Client: The target is the head-to-tail stopper from Corynebacterium.

Target sequence: MSLSPFVQYPVQRIRRFKDGTDSLGNDRFTETTETVYVAGWGAPPGDEPKLAGHDRRTVRVEMYAPVGSFQHKDAVVLPGSAERLEVLGEPGNYEHNPFGWSPGLAVVNLGGIE

Starting minibinder sequence: SNAEYAKMKRAFSNILSFALVNAKQRIKAAKKAGDKKALAKATSDLKIYLKRMKQFEEKFIEYARNQ

In silico complex, binder last:
């Protein structure tokens, strides 16, 4: 018996793909935007800054989303805001754990694009 | 390690809490709408999530004892 992931809240996932080179030989990218349903999000625990990624950027939001639905460098727009947030580092995966069940959700750390 | 243990405990607690809130909200909405199929599904999900929360707490206590 496993916990099926519940997902209820739509967020926008913006992802870049290389789709060629320009006339100067630089990589050309296309952005795609998809609606992804997630379990929820909230502020990280409050008494110290949480840092993530190689650049040690401040995590502003912890998002709980289906495993595999977000990757490093994706941009995310949450409902009620126009701000693009960025996925910092690899999402935290707890599928291999001592408790013998799969939550089906990962922890996705989001910070401001700078 | 204690740091990795704390991260896992917090992540699972948050996941289960979101699941419980979701199921309770769905029960309320199904009752208001008179939707018997949605009510049955949401009630079944709530029971599953409560059982998983109890199992999580039991496993967590067992793990802490063995540290």
């Amino acid at each position: 018996m496993s916990l099926s992931p519940f997902v209820q809240y739509p967020v926008q996932r913006i992802r870049r793909f290389k789709d060629g080179t320009d006339s100067l030989g630089n990589d050309r990218f296309t952005e795609t935007t998809e609606t992804v349903y997630v379990a929820g999000w909230g502020a990280p625990p409050g008494d110290e800054p949480k840092l993530a990624g190689h650049d040690r950027r401040t995590v502003r939001v912890e998002m709980y989303a289906p495993v595999g639905s977000f990757q490093h460098k994706d941009a995310v727009v949450l409902p009620g805001s126009a701000e693009r947030l960025e996925v910092l580092g690899e999402p935290g995966n707890y599928e291999h754990n001592p408790f013998g069940w799969s939550p089906g959700l990962a922890v996705v750390n989001l910070g401001g694009i700078e | 390690s204690n740091a990795e243990y704390a991260k896992m405990k917090r992540a699972f607690s948050n996941i289960l809490s979101f699941a419980l809130v979701n199921a309770k909200q769905r029960i309320k909405a199904a009752k208001k709408a008179g939707d018997k199929k949605a009510l049955a599904k949401a009630t079944s999900d709530l029971k599953i999530y409560l059982k998983r929360m109890k199992q999580f707490e039991e496993k967590f206590i067992e793990y802490a004892r063995n540290q």

Consultant: All structures and binding effects here are computational predictions, not experimental measurements.

Client: In the first trial, what is the expected binding outcome of N22E, in the binder's first helix?

Consultant: Probably unchanged binding. Glutamate still lies against target F6 and Q8 but loses the asparagine's hydrogen bond to Q8, which suggests that bond matters little. The starting design remains the template, meaning the best design so far, on which each trial is built and judged.

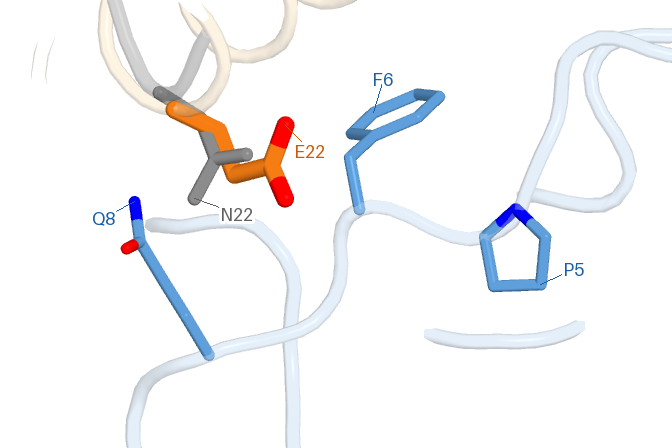
N22E near target P5, F6 and Q8, with the old side chain gray, the new one orange and target residues blue. Here and below, any dashes link polar atoms that lie close in one sampled model; a bond that most other predictions lack is treated as absent in the text.

Client: Is A11I, in the same helix, enhancing, neutral or detrimental?

Consultant: Enhancing, by prediction. Alanine meets only target Y94, whereas isoleucine also reaches V107, so the larger branched side chain plausibly fills spare hydrophobic space. Nearby, binder Y5 gains contact with target F99, and binder M8 leaves target Y94. A11I enters the template.

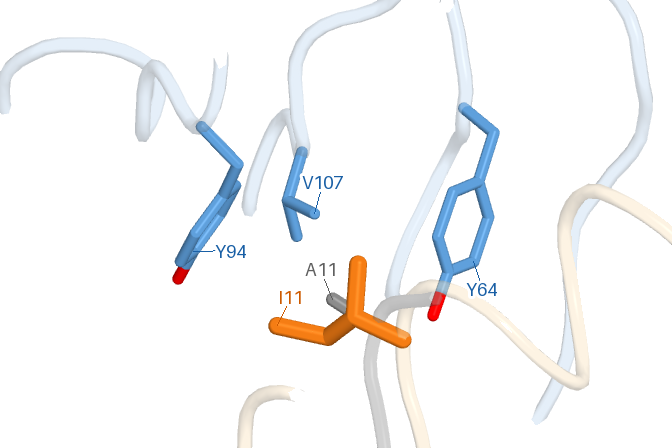
A11I with target Y64, Y94 and V107.

Client: Would N14R, a turn further along, disrupt binding?

Consultant: No, modelled binding looks undisturbed. Arginine stays against target Y64 but exchanges the hydrogen bond to it for one to the target's A43 backbone and a salt bridge with E62. The new polar contacts bring no evident net gain, so the template keeps N14.

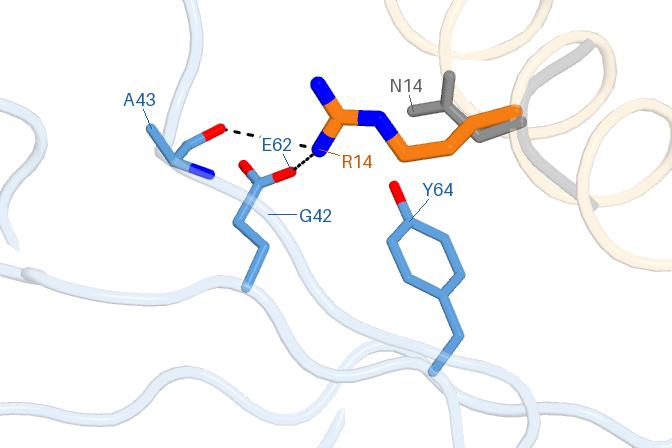
N14R with target G42, A43, E62 and Y64.

Client: Does R10Y, also in the first helix, hold the target more firmly than the template does?

Consultant: No, about as firmly in the prediction. Tyrosine keeps contact with target P45 and replaces the salt bridge to E62 with a hydrogen bond and packing. It also removes a positive charge near target K50, which may offset the lost bridge. R10 stays.

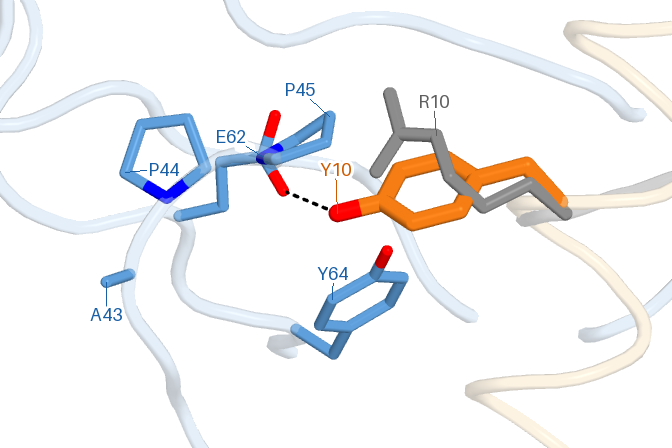
R10Y with target P45, E62 and Y64.

Client: Predict the direction in which Y49V, in the second helix, shifts affinity.

Consultant: Upward; predicted affinity rises sharply. Both side chains touch target F6, but with valine, binder L16 reaches F6 too, binder F18 forms a backbone hydrogen bond to target Y9, and binder M8 regains target Y94. Binder I15 loses target P103, and binder N22 its bond to target Q8. Perhaps the smaller side chain lets the helices settle better around F6. Y49V is carried forward.

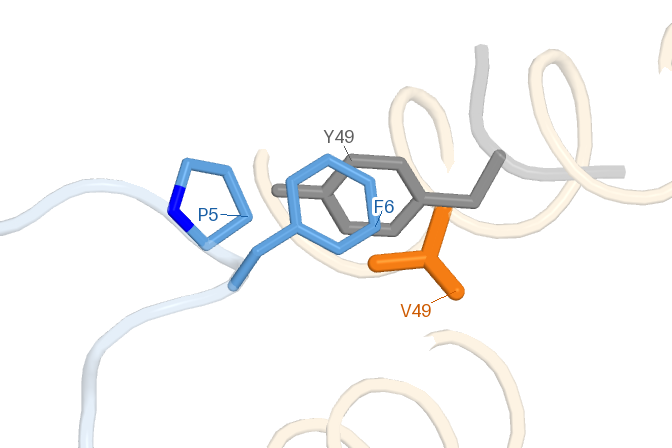
Y49V with target P5 and F6.

Client: What outcome is expected from A19I in the first helix together with R52V in the second?

Consultant: Probably greatly diminished binding. Position 19 still touches target F6, but valine at 52 gives up arginine's contacts with target F6 and W101 and meets M1 instead. Binder I11 also loses target Y64 and V107. Crowding at 19 or lost reach at 52 could be responsible; neither replacement is tried alone, and neither is kept.

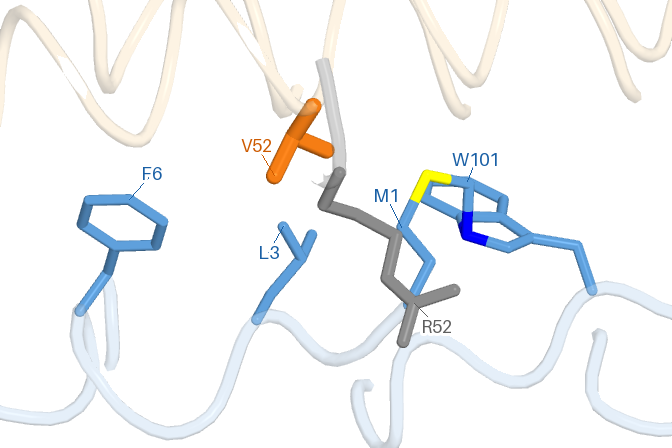
R52V with target M1, L3, F6 and W101.

Client: How would you classify R10F with I48F, again one replacement in each helix?

Consultant: Strongly detrimental, as computed. Binder F10 retains target P45 but, unlike arginine or tyrosine, offers E62 no polar partner. Binder F48 keeps target P5 and F6, while binder R52 loses target W101. The missing polar contact or the added bulk may be the cost, but their effects cannot be separated. Both replacements are dropped.

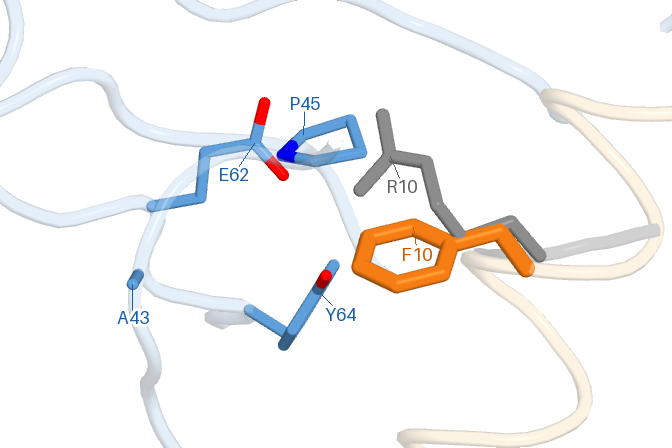
R10F with target A43, P45, E62 and Y64.

Client: Would D45V, in the second helix, disrupt binding?

Consultant: Yes, predicted binding is badly disrupted. Aspartate rests against target P5, whereas valine moves to F6. Binder L16 loses F6, and the hydrogen bonds from binder F18 to target Y9 and binder R26 to target Q8 disappear. Despite some new contacts elsewhere, a hydrophobic group here seems to unsettle the fit around F6. D45 stays.

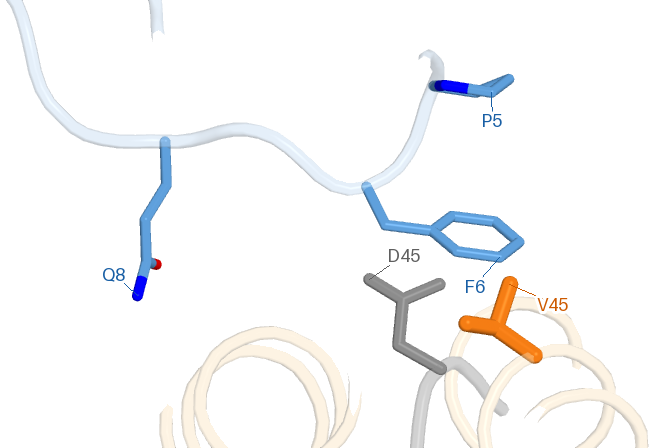
D45V with target P5, F6 and Q8.

Client: I'm curious whether R26S, late in the first helix, leaves the target bound more firmly.

Consultant: No, far less firmly, by prediction. Serine still hydrogen-bonds to target Q8 but lacks arginine's packing against it. Contacts shift elsewhere too, with binder L16 losing target F6 and binder I11 losing target Y64. The long side chain apparently supplies something a hydrogen bond alone cannot, and the template keeps it.

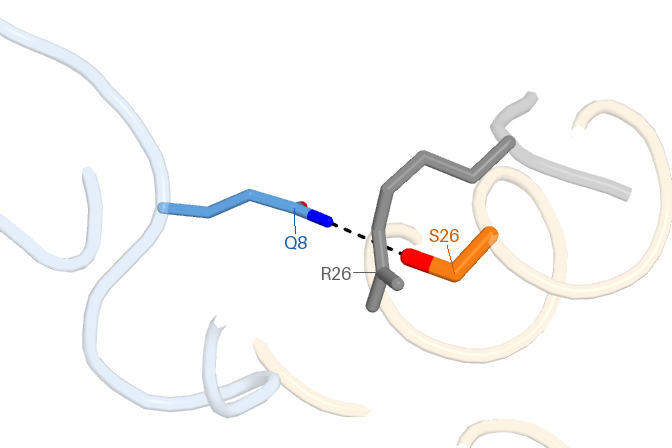
R26S with target Q8.

Client: Which way does affinity move with K7T and F60V, near opposite ends of the binder chain?

Consultant: Upward; modelled affinity rises. Lysine lies against target Y94 and hydrogen-bonds to it, while threonine only grazes it. Likewise, phenylalanine rests on target F99, which valine hardly reaches. These thinner contacts don't explain the gain, and neither replacement can be credited alone. Both join the template.

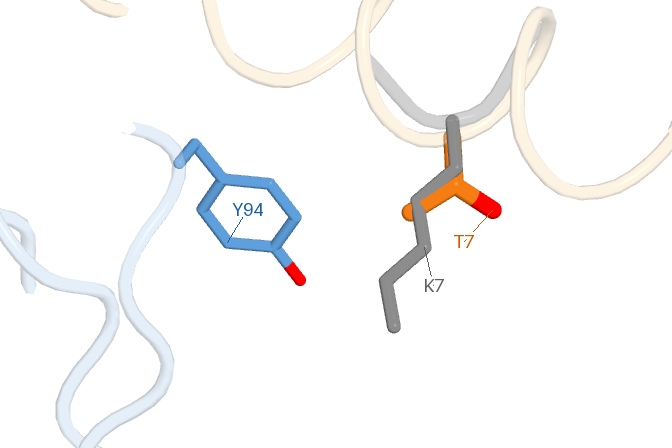
K7T with target Y94.

Client: What is the expected outcome of K37A, in the second helix?

Consultant: Probably unchanged binding. Neither lysine nor alanine makes lasting contact with the target, so removing the charge presumably alters little at the interface. The template is unchanged.

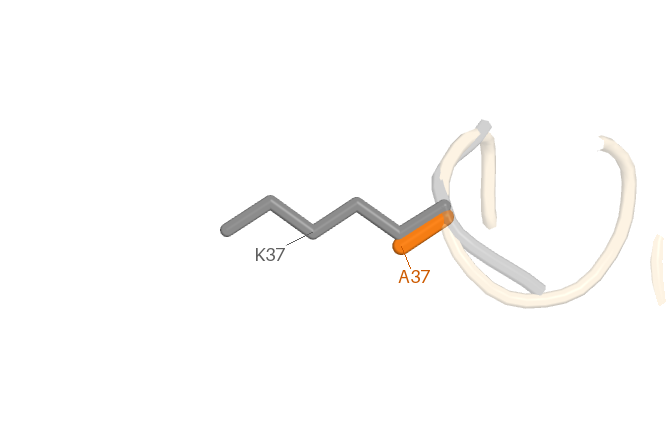
K37A, with no target residue close enough to be drawn.

Client: Classify F12N in the first helix combined with V49Y in the second.

Consultant: Severely detrimental, in the prediction. In the template, F12 sits among target N97, F99, W101 and P103, and V49 touches target F6. The variant cannot be placed reliably on the target, so its contacts are unknown. It removes an aromatic ring from a largely hydrophobic patch, but also reverses the favorable Y49V, so F12N cannot be singled out. Neither is kept.

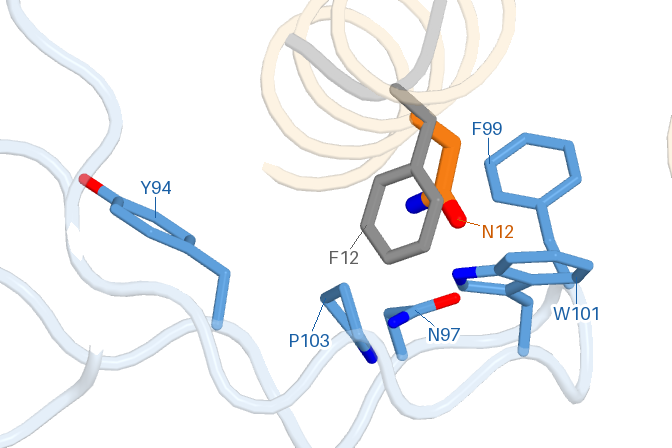
F12N with target Y94, N97, F99, W101 and P103.

Client: Would V21E, in the first helix, disrupt binding?

Consultant: No, computed binding looks undisturbed. Valine and glutamate both merely brush target Y9, suggesting an edge position that tolerates a charge. V21 stays.

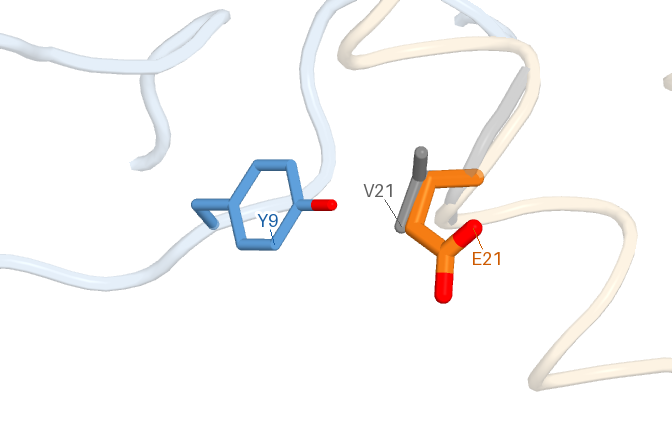
V21E with target Y9.

Client: Does S13G, earlier in that helix, give a firmer hold?

Consultant: No, the predicted hold is about the same. Neither residue engages the target consistently. Glycine generally destabilizes helices, though no penalty shows here. The template retains serine.

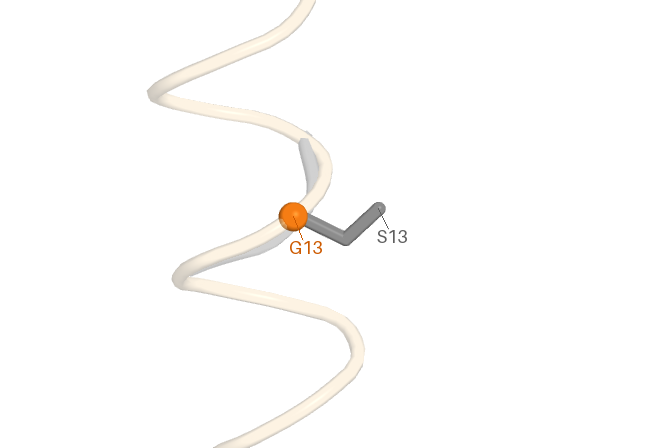
S13G, with no target residue near enough to be shown.

Client: In which direction does M8Q, early in the first helix, shift affinity?

Consultant: Neither; expected affinity is unchanged. Methionine lies across target Y94, N97, P98 and F99. Glutamine keeps the aromatic partners and adds a hydrogen bond to the target's H96 backbone, which may make up for the reduced packing. M8 stays.

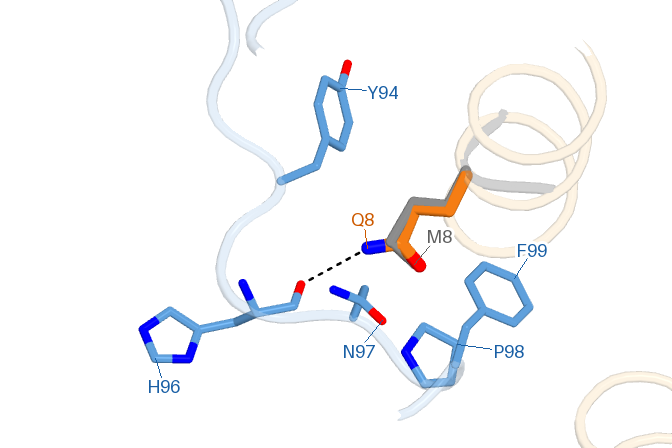
M8Q with target Y94, H96, N97, P98 and F99.

Client: Back at binder position 22, what is expected of N22R?

Consultant: Probably unchanged binding. Arginine preserves asparagine's contacts with target Q8 and Y9 and adds a hydrogen bond to the Q8 backbone. As with glutamate earlier, altering the hydrogen bonding here seems to count for little. The template keeps N22.

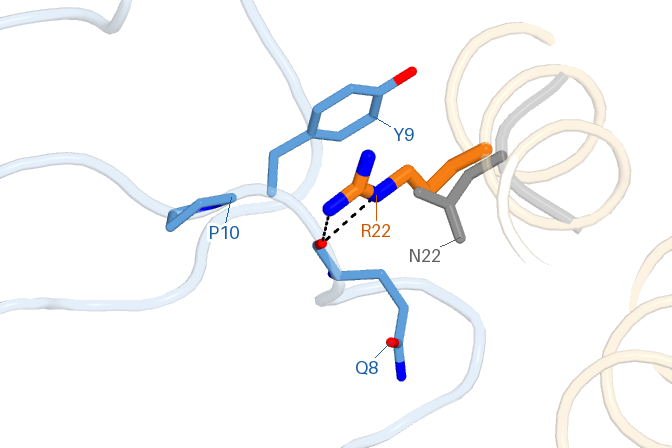
N22R with target Q8, Y9 and P10.

Client: Is K59R, late in the second helix, enhancing, neutral or detrimental?

Consultant: Neutral, as modelled. Both long, positive side chains lean on target F99. Arginine adds a hydrogen bond to the target's P98 backbone without a clear benefit, so it is not adopted.

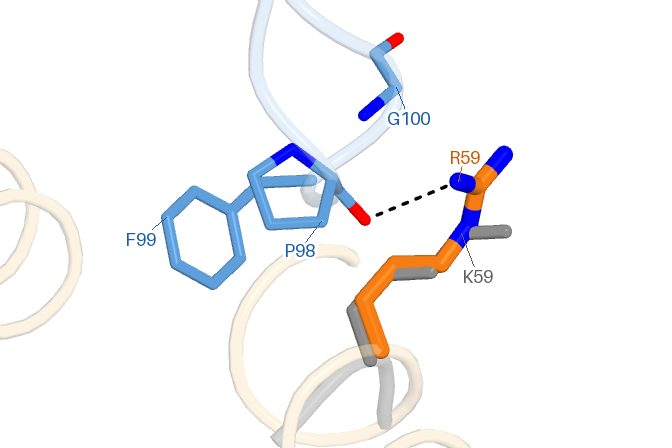
K59R with target P98, F99 and G100.

Client: Would V21M, in the first helix, disrupt binding?

Consultant: No, predicted binding holds steady. Methionine is longer than valine yet still scarcely reaches target Y9, which fits the glutamate result at this peripheral position. Valine remains.

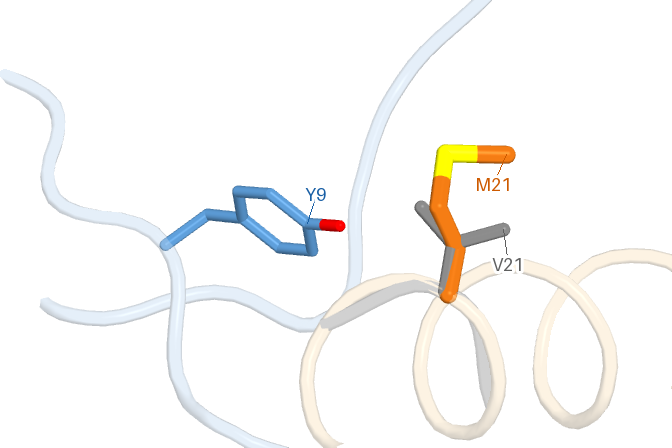
V21M with target Y9.

Client: Does F12H, in the same helix, leave the target bound more firmly?

Consultant: No, just as firmly, by prediction. Histidine keeps target F99 and W101, loses N97 and P103, and gains packing and a hydrogen bond with Y94. Binder L16 loses target W101. A more polar ring can apparently stand in for phenylalanine, but the template keeps F12.

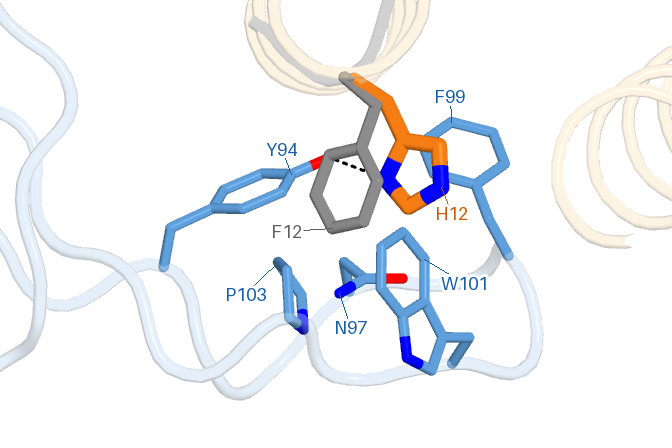
F12H with target Y94, N97, F99, W101 and P103.

Client: Which design is best overall?

Consultant: The one carrying K7T, A11I, Y49V and F60V. It is predicted to bind far better than the start, and its interface is modelled with confidence.

Its sequence is: SNAEYATMKRIFSNILSFALVNAKQRIKAAKKAGDKKALAKATSDLKIVLKRMKQFEEKVIEYARNQ

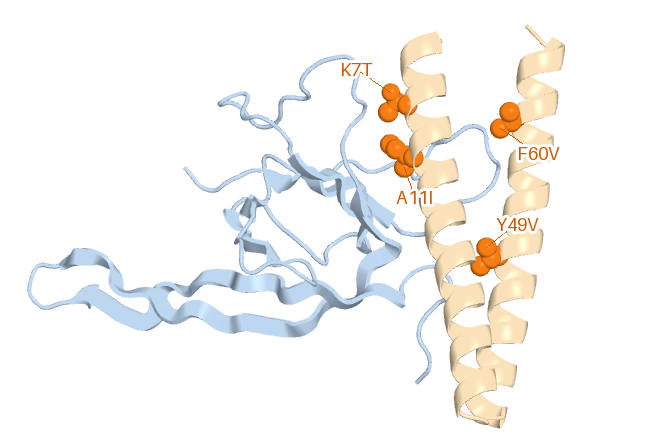
The final complex, with the target pale blue, the binder pale orange and side chains that differ from the start as orange spheres.

Client: What does this target want from a binder?

Consultant: The predictions favor a hydrophobic face on the first helix. Isoleucine at 11 fits against target Y64, Y94 and V107, while binder I15 and F18 also meet Y64. Binder M8 and F12 cover the target loop around F99, with glutamine at 8 or histidine at 12 tolerated. Around target F6, they favor compact valine over tyrosine at 49, alongside binder L16, A19 and R52.

Among polar positions, they favor a long arginine at 26 against target Q8, aspartate at 45 beside target P5, and possibly a hydrogen-bonding partner for target E62 at 10. The replacements tried at binder 13, 14, 21, 22, 37 and 59 make little difference, even those adding hydrogen bonds.

They argue against serine at 26, valine at 45, and the pairs A19I with R52V, R10F with I48F, and F12N with V49Y. Each of those pairs alters a residue touching target F6, so that region appears to need the most care.